Side-chain requirements for a nanobody against a ParE-like toxin

A surface that mixes exposed hydrocarbon with charged and polar groups poses a double problem: a binder must cover the nonpolar parts while replacing the hydrogen bonds that the polar parts make with water. The site considered here is such a surface, formed by a helix, a strand and neighbouring loops of a type II toxin-antitoxin ParE-like toxin domain-containing protein from the Patescibacteria group. The binder is a nanobody of 113 residues. Every structure is predicted, and every effect reflects a computed assessment of the interface rather than a measurement.

Target sequence: MSEPENASYQIVTIPVSRQALKKLPLRIRKHLISAMEILKTDPYQTEELQPPWSGFRSLHSKYQNTQYRIVYEVDKTNSRVIIRYAATRENFYRDLRHLHLKPLVKNETSG

Starting nanobody: QVQLQESGGGLVQAGGSLRLSCAASGNIFGLYSFGWYRQAPGKEREFVAAINNKGVTHYADSVKGRFTISRDNAKNTVYLQMNSLKPEDTAVYYCASGNRKYWGQGTQVTVSS

Folding the sequences together gives this model.
């Protein structure tokens, strides 16, 4: 729980996540971009992913009958939410395994 | 578990004001962030505003300066004050928890010209 501030987090993408979003139909991409906006005020309300993806979080978003997951990291030092991937719930873990995700954000206090 | 219920929607003339409320059940309201979303007929649901548990807010560009999100932790309620309403604001408005797992049923806002 952080202290009160006027600053919010900036949402950024990387090439992989940018391409994953661009591959989605426009209506779904807009839905997910809109869903991400709440992370600007608090990216910690979501659950962390289970090992082996410790250090990542997912935001859930339903569009019609399809569940989507947005995986991200929080770079608290630079006030950024780094979007790492987006996929349907059904493909989420399969895709994460294929991407061999490694955290981009270093946590000094954890191993 | 959090249950959310919106209220305060209705018909209002352009230029008018309306205040939406989102009552939350649950004994840890003060730890949650909340957001408002809206969906107009034939359009995708879109973000409107968010507030974290420390009172930090963020607004969609289309409502910034006209809408104000606030919270009253004693009443377990989140508010959306909507001023200078335009016909384009016509939508069903939904509140949601910060993790987006819990949603209200929505309240209709209709802005006539």
């Amino acid at each position: 729980m952080s202290e009160p501030e006027n600053a919010s987090y900036q949402i950024v993408t990387i090439p992989v996540s940018r391409q994953a979003l661009k591959k989605l139909p426009l209506r779904i991409r807009k839905h997910l971009i809109s869903a991400m906006e709440i992370l600007k005020t608090d990216p910690y309300q979501t659950e962390e992913l289970q090992p082996p993806w410790s250090g990542f979080r997912s935001l859930h978003s339903k569009y019609q009958n399809t569940q989507y997951r947005i995986v991200y990291e929080v770079d608290k030092t630079n006030s950024r939410v780094i979007i790492r991937y987006a996929a349907t719930r059904e493909n989420f873990y399969r895709d994460l395994r294929h991407l061999h995700l490694k955290p981009l954000v270093k946590n000094e206090t954890s191993g | 578990q959090v249950q959310l219920q919106e209220s305060g929607g209705g018909l209002v003339q352009a230029g008018g004001s309306l205040r939406l409320s989102c009552a939350a059940s649950g004994n840890i309201f003060g730890l949650y962030s909340f957001g408002w979303y809206r969906q107009a007929p034939g359009k995708e649901r879109e973000f409107v505003a968010a507030i974290n548990n420390k009172g930090v807010t963020h607004y969609a560009d289309s409502v910034k300066g006209r809408f104000t999100i606030s919270r009253d932790n004693a009443k377990n309620t989140v508010y959306l004050q909507m001023n200078s309403l335009k016909p384009e604001d016509t939508a069903v408005y939904y509140c949601a928890s910060g993790n987006r797992k819990y949603w209200g049923q929505g309240t209709q806002v209709t802005v006539s010209s």

Numbering runs sequentially along each chain, without an antibody numbering scheme. At the start, the binder's CDR1 meets target D42 and Q45, CDR2 lies along target E37 to T41, and CDR3 reaches target A35, I38, Q45, T46 and L59. Framework residues E44 and F47 also take part. Each variant is compared with the baseline, the best design up to that point.

The CDR1 edit F29S ranks worse than the starting design. Neither side chain keeps contact with the target, so the effect is probably indirect, through the shape of the loop. Binder L31 loses its backbone hydrogen bond to target Q45, although binder Y32, S33 and N52 gain contacts with target P4, Q45 and E5, respectively.

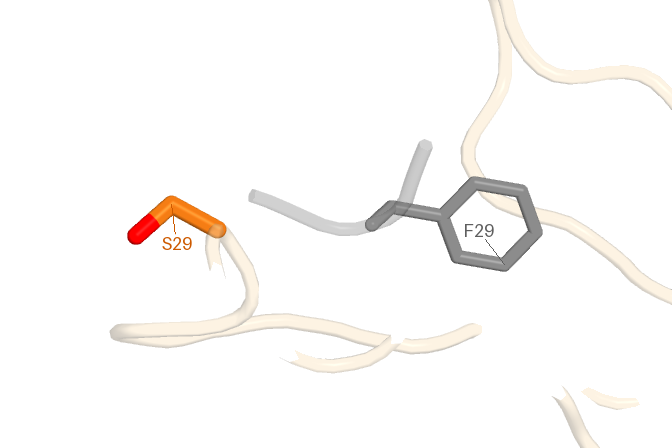
F29S, with the old binder laid onto the new pose, the old side chain in gray and the new in orange; target residues, blue in close-ups, are too distant to appear here. Only one of the repeated predictions is pictured each time, with dashes for its possible hydrogen bonds; some don't hold up in repeat predictions, and the text doesn't count them.

S97F, in CDR3, gives a far poorer predicted binder. The serine only grazes target I38, and with phenylalanine the complex is no longer reliably predicted. There may be too little room for a ring.

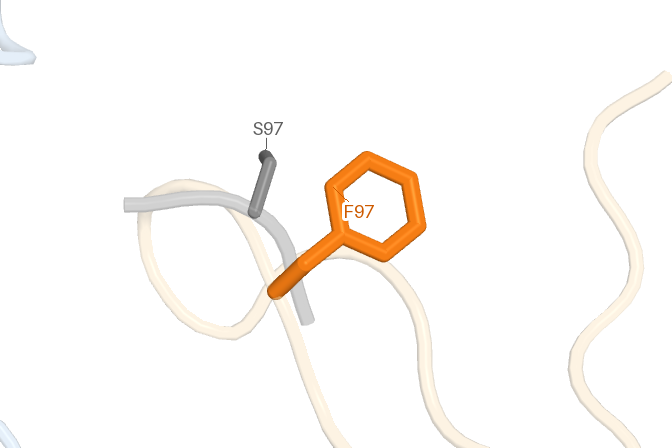
S97F, with no target residue near enough to be drawn.

In CDR2, K54Q is predicted to be very harmful. The lysine has no persistent partner on the target, yet the neutral glutamine leaves the binder's placement uncertain. The contacts do not explain this result.

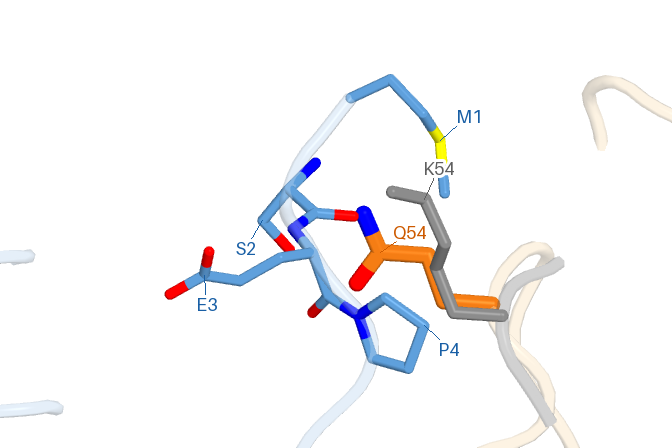
K54Q laid onto the baseline pose, beside target M1, S2, E3 and P4.

V56P, also in CDR2, ranks far worse. Valine brushes target E5, A7 and T41, whereas the proline variant has no dependable pose. Proline restricts the backbone and removes an amide hydrogen, either of which could distort the loop.

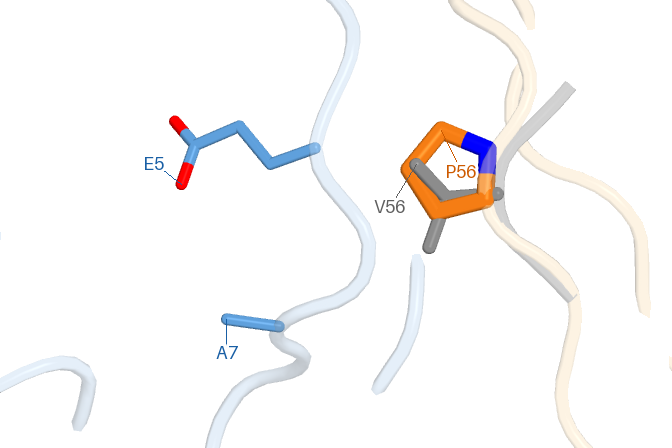
V56P laid onto the baseline pose, with target E5 and A7.

The CDR3 edit G98P is predicted to do great harm. Glycine lies just within reach of target I38, Q45 and L59, and its replacement yields no trustworthy complex. The loop may need the backbone freedom or small size of glycine.

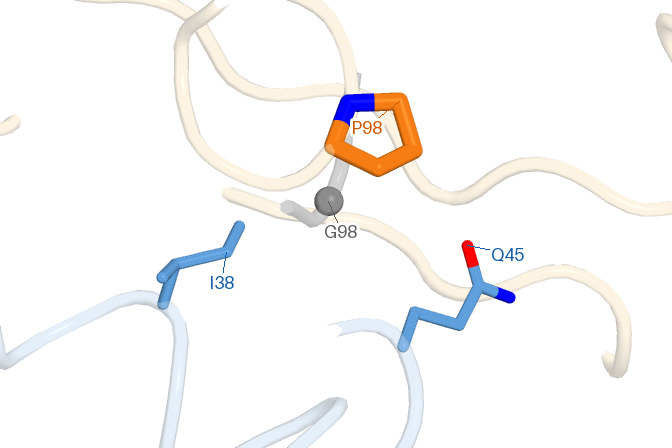
G98P with target I38 and Q45.

With S33N in CDR1, the design ranks far worse. Serine hydrogen-bonds to target D42, rests against D42 and Q45, and shares a backbone hydrogen bond with Q45. The asparagine variant cannot be placed with confidence, which suggests that a longer polar group does not fit this close arrangement.

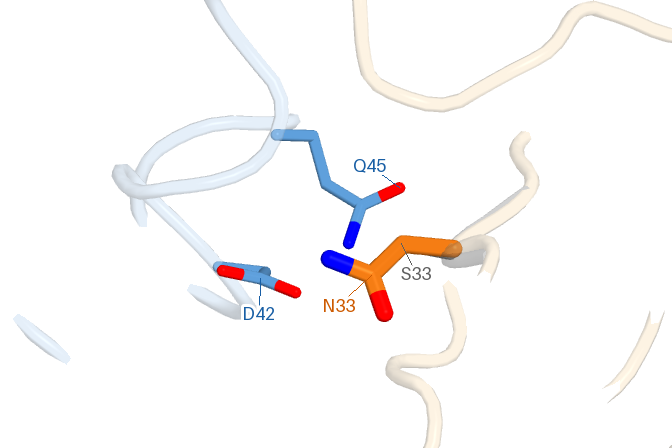
S33N laid onto the baseline pose, with target D42 and Q45.

K54T makes a much poorer predicted binder. Threonine is shorter, branched and uncharged, and the predicted complex becomes unreliable, although the lysine again has no lasting contact to lose.

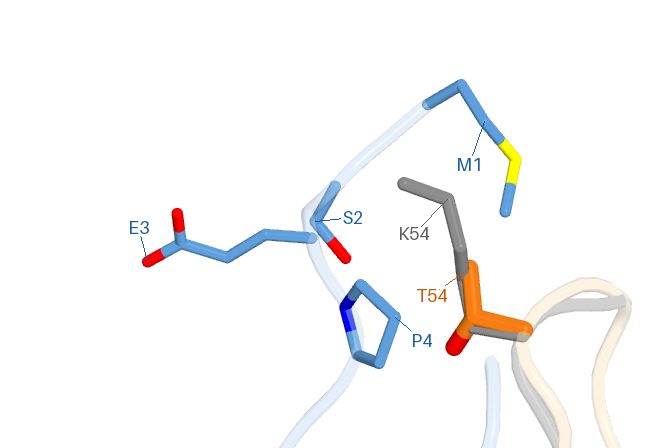
K54T laid onto the baseline pose, near target M1 to P4.

S97E ranks far worse than the baseline. The light touch of serine on target I38 gives way to an uncertain pose. Glutamate and phenylalanine differ greatly in chemistry, so their added size is the likeliest shared cause.

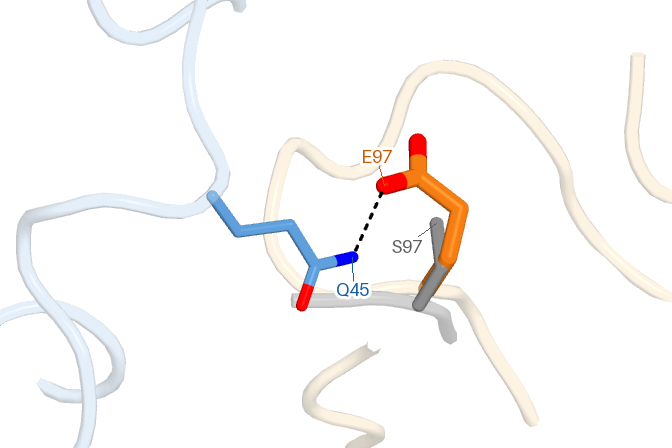
S97E with target Q45.

Lysine at binder position 56, V56K, is predicted to be very harmful. No credible arrangement replaces valine's glancing contacts with target E5, A7 and T41. Taken with V56P, this suggests that a compact, β-branched residue supports the shape of CDR2.

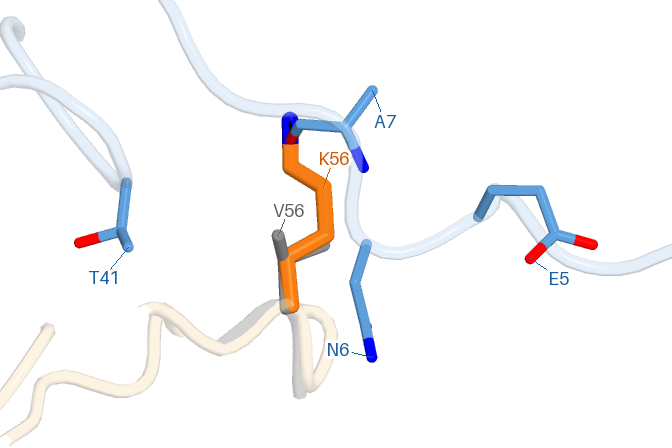
V56K with target E5, N6, A7 and T41.

The CDR2 variant N52Y is a far poorer predicted binder. Asparagine sits against target T41 and hydrogen-bonds to its backbone, while tyrosine leaves the pose unresolved. A large ring probably cannot reproduce the close approach of a short amide to the end of the helix.

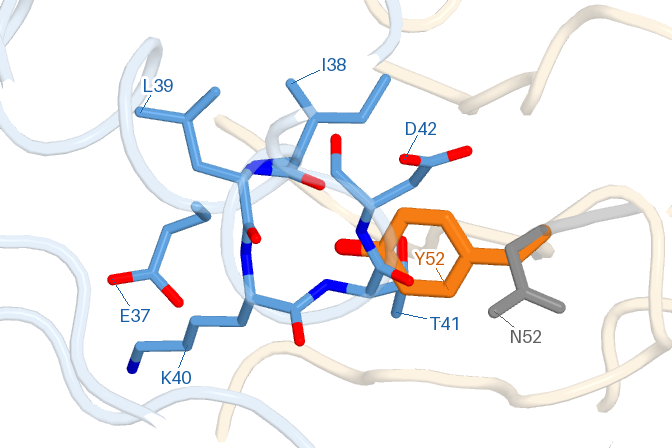
N52Y laid onto the baseline pose, along target E37 to D42.

In CDR3, N99Y ranks far worse. Asparagine lies against target Q45 and T46, and the tyrosine variant has no reliable placement. The ring may be a poor match for this polar loop.

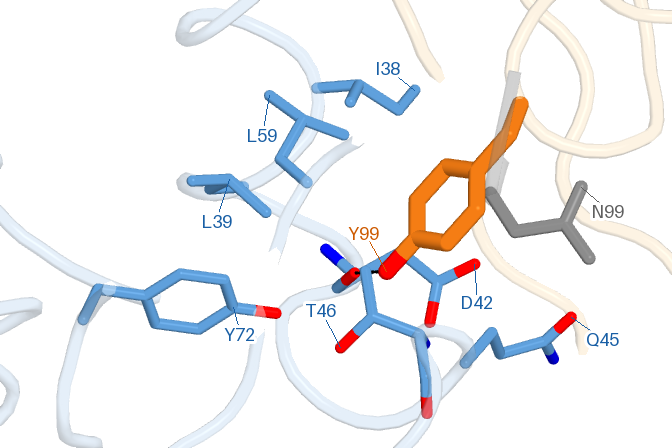
N99Y among target residues including I38, D42, Q45, T46 and L59.

N99H is predicted to be strongly harmful. Histidine is smaller than tyrosine and can both donate and accept hydrogen bonds, but it too gives no convincing fit against target Q45 and T46.

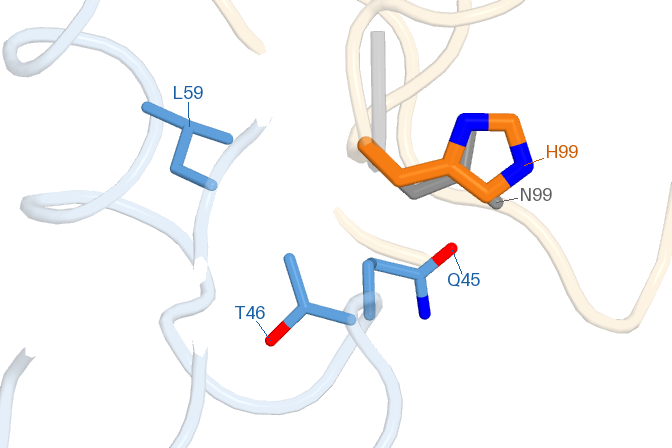
N99H with target Q45, T46 and L59.

With N99T, the design is a much poorer predicted binder. Even this small polar residue leaves the complex in doubt, so bulk alone cannot explain the results at this position. The particular shape of asparagine seems to matter, either against target Q45 and T46 or within CDR3.

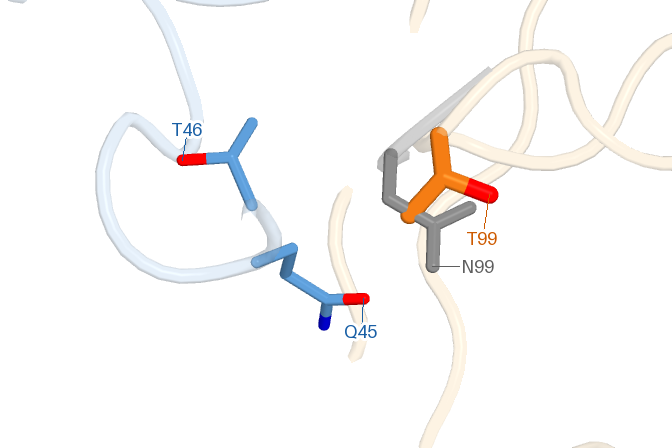
N99T with target Q45 and T46.

The charge reversal K54E ranks far worse, and its pose is uncertain. Glutamine, threonine and glutamate all remove a positive charge near the target's acidic N-terminal segment. A loss of longer-range attraction would fit all three, though no salt bridge from the lysine supports this inference.

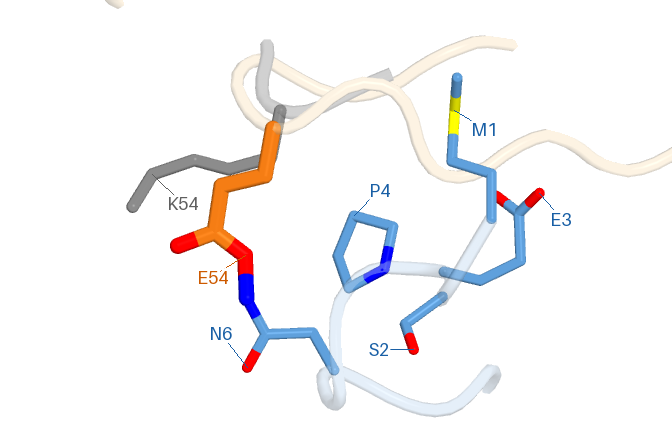
K54E with target M1, S2, E3, P4 and N6.

N53R, in CDR2, ranks far better and becomes the baseline. Asparagine has no regular partner on the target, whereas arginine forms a salt bridge with target D42. Its length and positive charge suit a carboxylate that the shorter amide does not engage. This apparently outweighs two losses: the contact of binder E44 with target R27, and the hydrogen bond from binder R100 to the backbone of target H60.

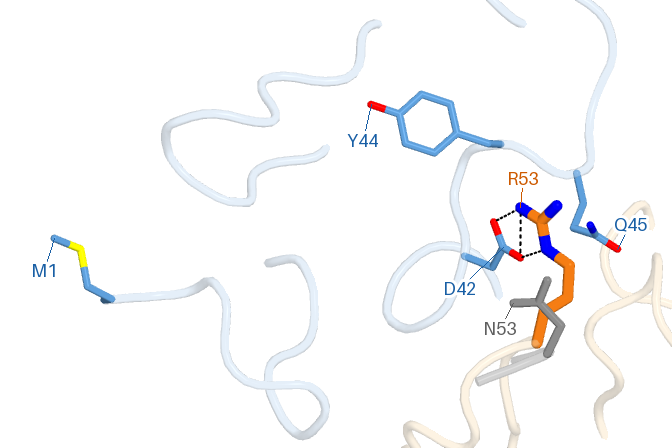
N53R with target M1, D42, Y44 and Q45.

On this baseline, the CDR1 edit Y32N is predicted to be very harmful. Tyrosine only skims target Q45, and asparagine similarly skims D42 and Q45, but the surroundings change. Binder R53 loses its salt bridge to target D42, and target Q45 loses both its backbone hydrogen bond with binder L31 and its packing against binder S33. Hydrogen bonds gained from binder S33 to target Q45 and from binder R100 to the backbone of target H60 do not compensate. The ring plausibly holds its neighbours in position.

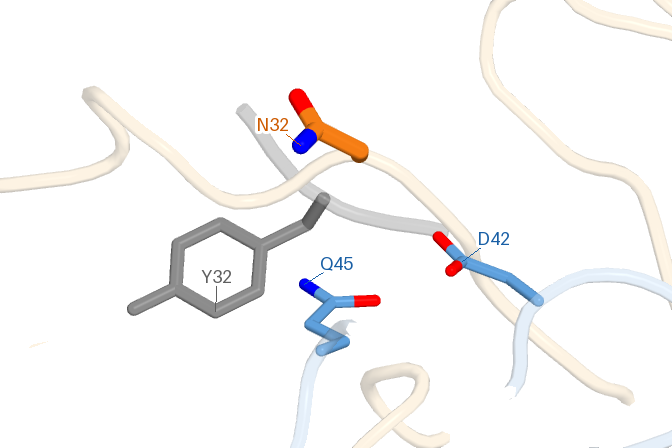
Y32N with target D42 and Q45.

R100L, in CDR3, gives a better predicted binder and is carried forward with N53R. Arginine lies against target A35, I38 and L59 and hydrogen-bonds to target S61. Leucine gives up that bond but covers the same nonpolar patch, probably at less cost because no charge has to be drawn out of water. Binder Y37, in the framework, now rests on target A35 and hydrogen-bonds to the backbone of S34 and A35, which may also contribute. Binder A50, meanwhile, loses contact with target I38.

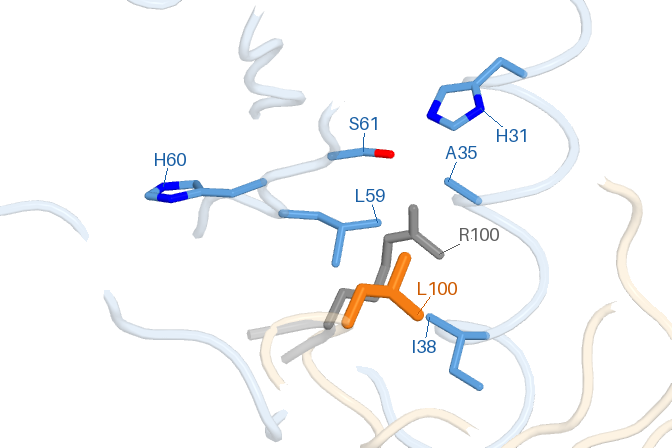
R100L with target H31, A35, I38, L59, H60 and S61.

The CDR1 edit G35I ranks worse. Glycine scarcely reaches target I38, and isoleucine does settle against it. However, binder Y37 loses its packing and hydrogen bond with target A35, and binder K54 loses a contact it makes with target P4 in this baseline. The added bulk seems to gain a local contact by disturbing the wider fit.

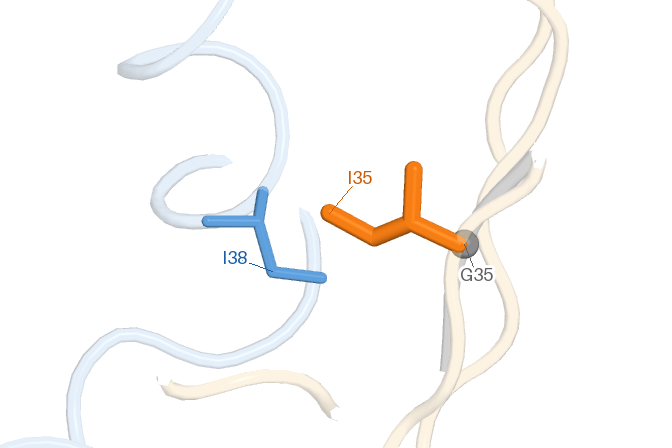
G35I with target I38.

L31F, in CDR1, is predicted to be harmless, ranking about level with the baseline, which keeps its leucine. Both residues hydrogen-bond to target Q45 through their backbone, an interaction that should depend little on the side chain.

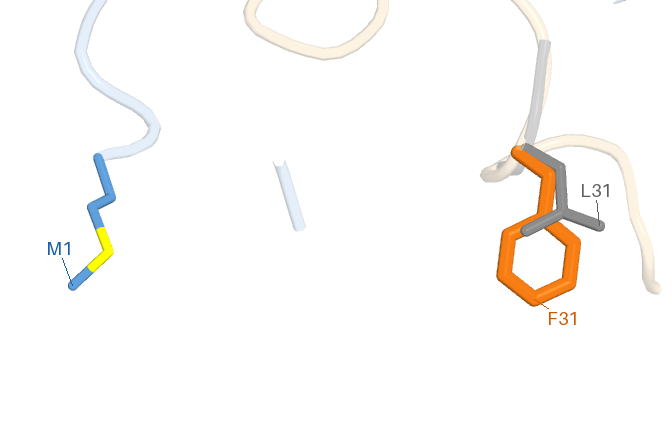
L31F with target M1.

The best design overall is N53R+R100L, which ranks far better than the start and has a confidently predicted interface.

Final nanobody: QVQLQESGGGLVQAGGSLRLSCAASGNIFGLYSFGWYRQAPGKEREFVAAINRKGVTHYADSVKGRFTISRDNAKNTVYLQMNSLKPEDTAVYYCASGNLKYWGQGTQVTVSS

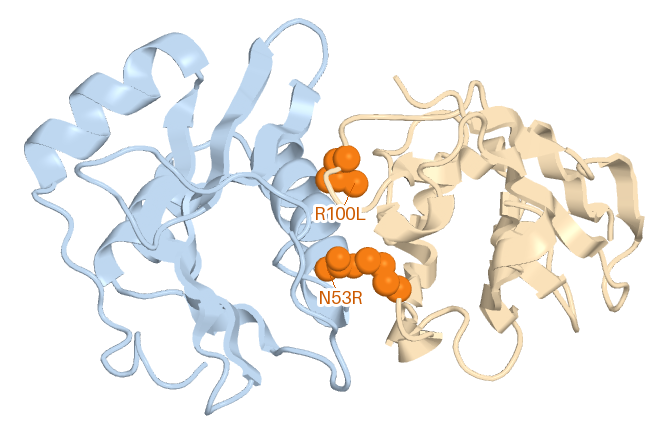
The final complex, with the target in pale blue, the binder in pale orange and the side chains changed by N53R+R100L as orange spheres.

The predictions favor a binder that matches each part of this site separately. At the target's polar loop, they favor a long cation at binder position 53 to pair with target D42, a small hydroxyl at binder position 33 for target D42 and Q45, and asparagines at binder positions 52 and 99 for target T41 and for Q45 and T46, respectively. Over the target's nonpolar A35, I38 and L59, they prefer leucine to arginine at binder position 100. Binder Y37, F47 and H58 line the target helix and binder E44 meets target Y63, although no variant tests these positions.

The predictions also favor keeping several binder residues with little direct contact: aromatic F29 and Y32, positive K54, compact V56, and small G35, S97 and G98. Binder position 31 accepts either leucine or phenylalanine. The binder edits to avoid are added bulk at 33, 35, 52 or 97, proline at 56 or 98, lysine at 56, loss of the positive charge at 54, replacement of N99, and exchange of the rings at 29 or 32 for small polar groups.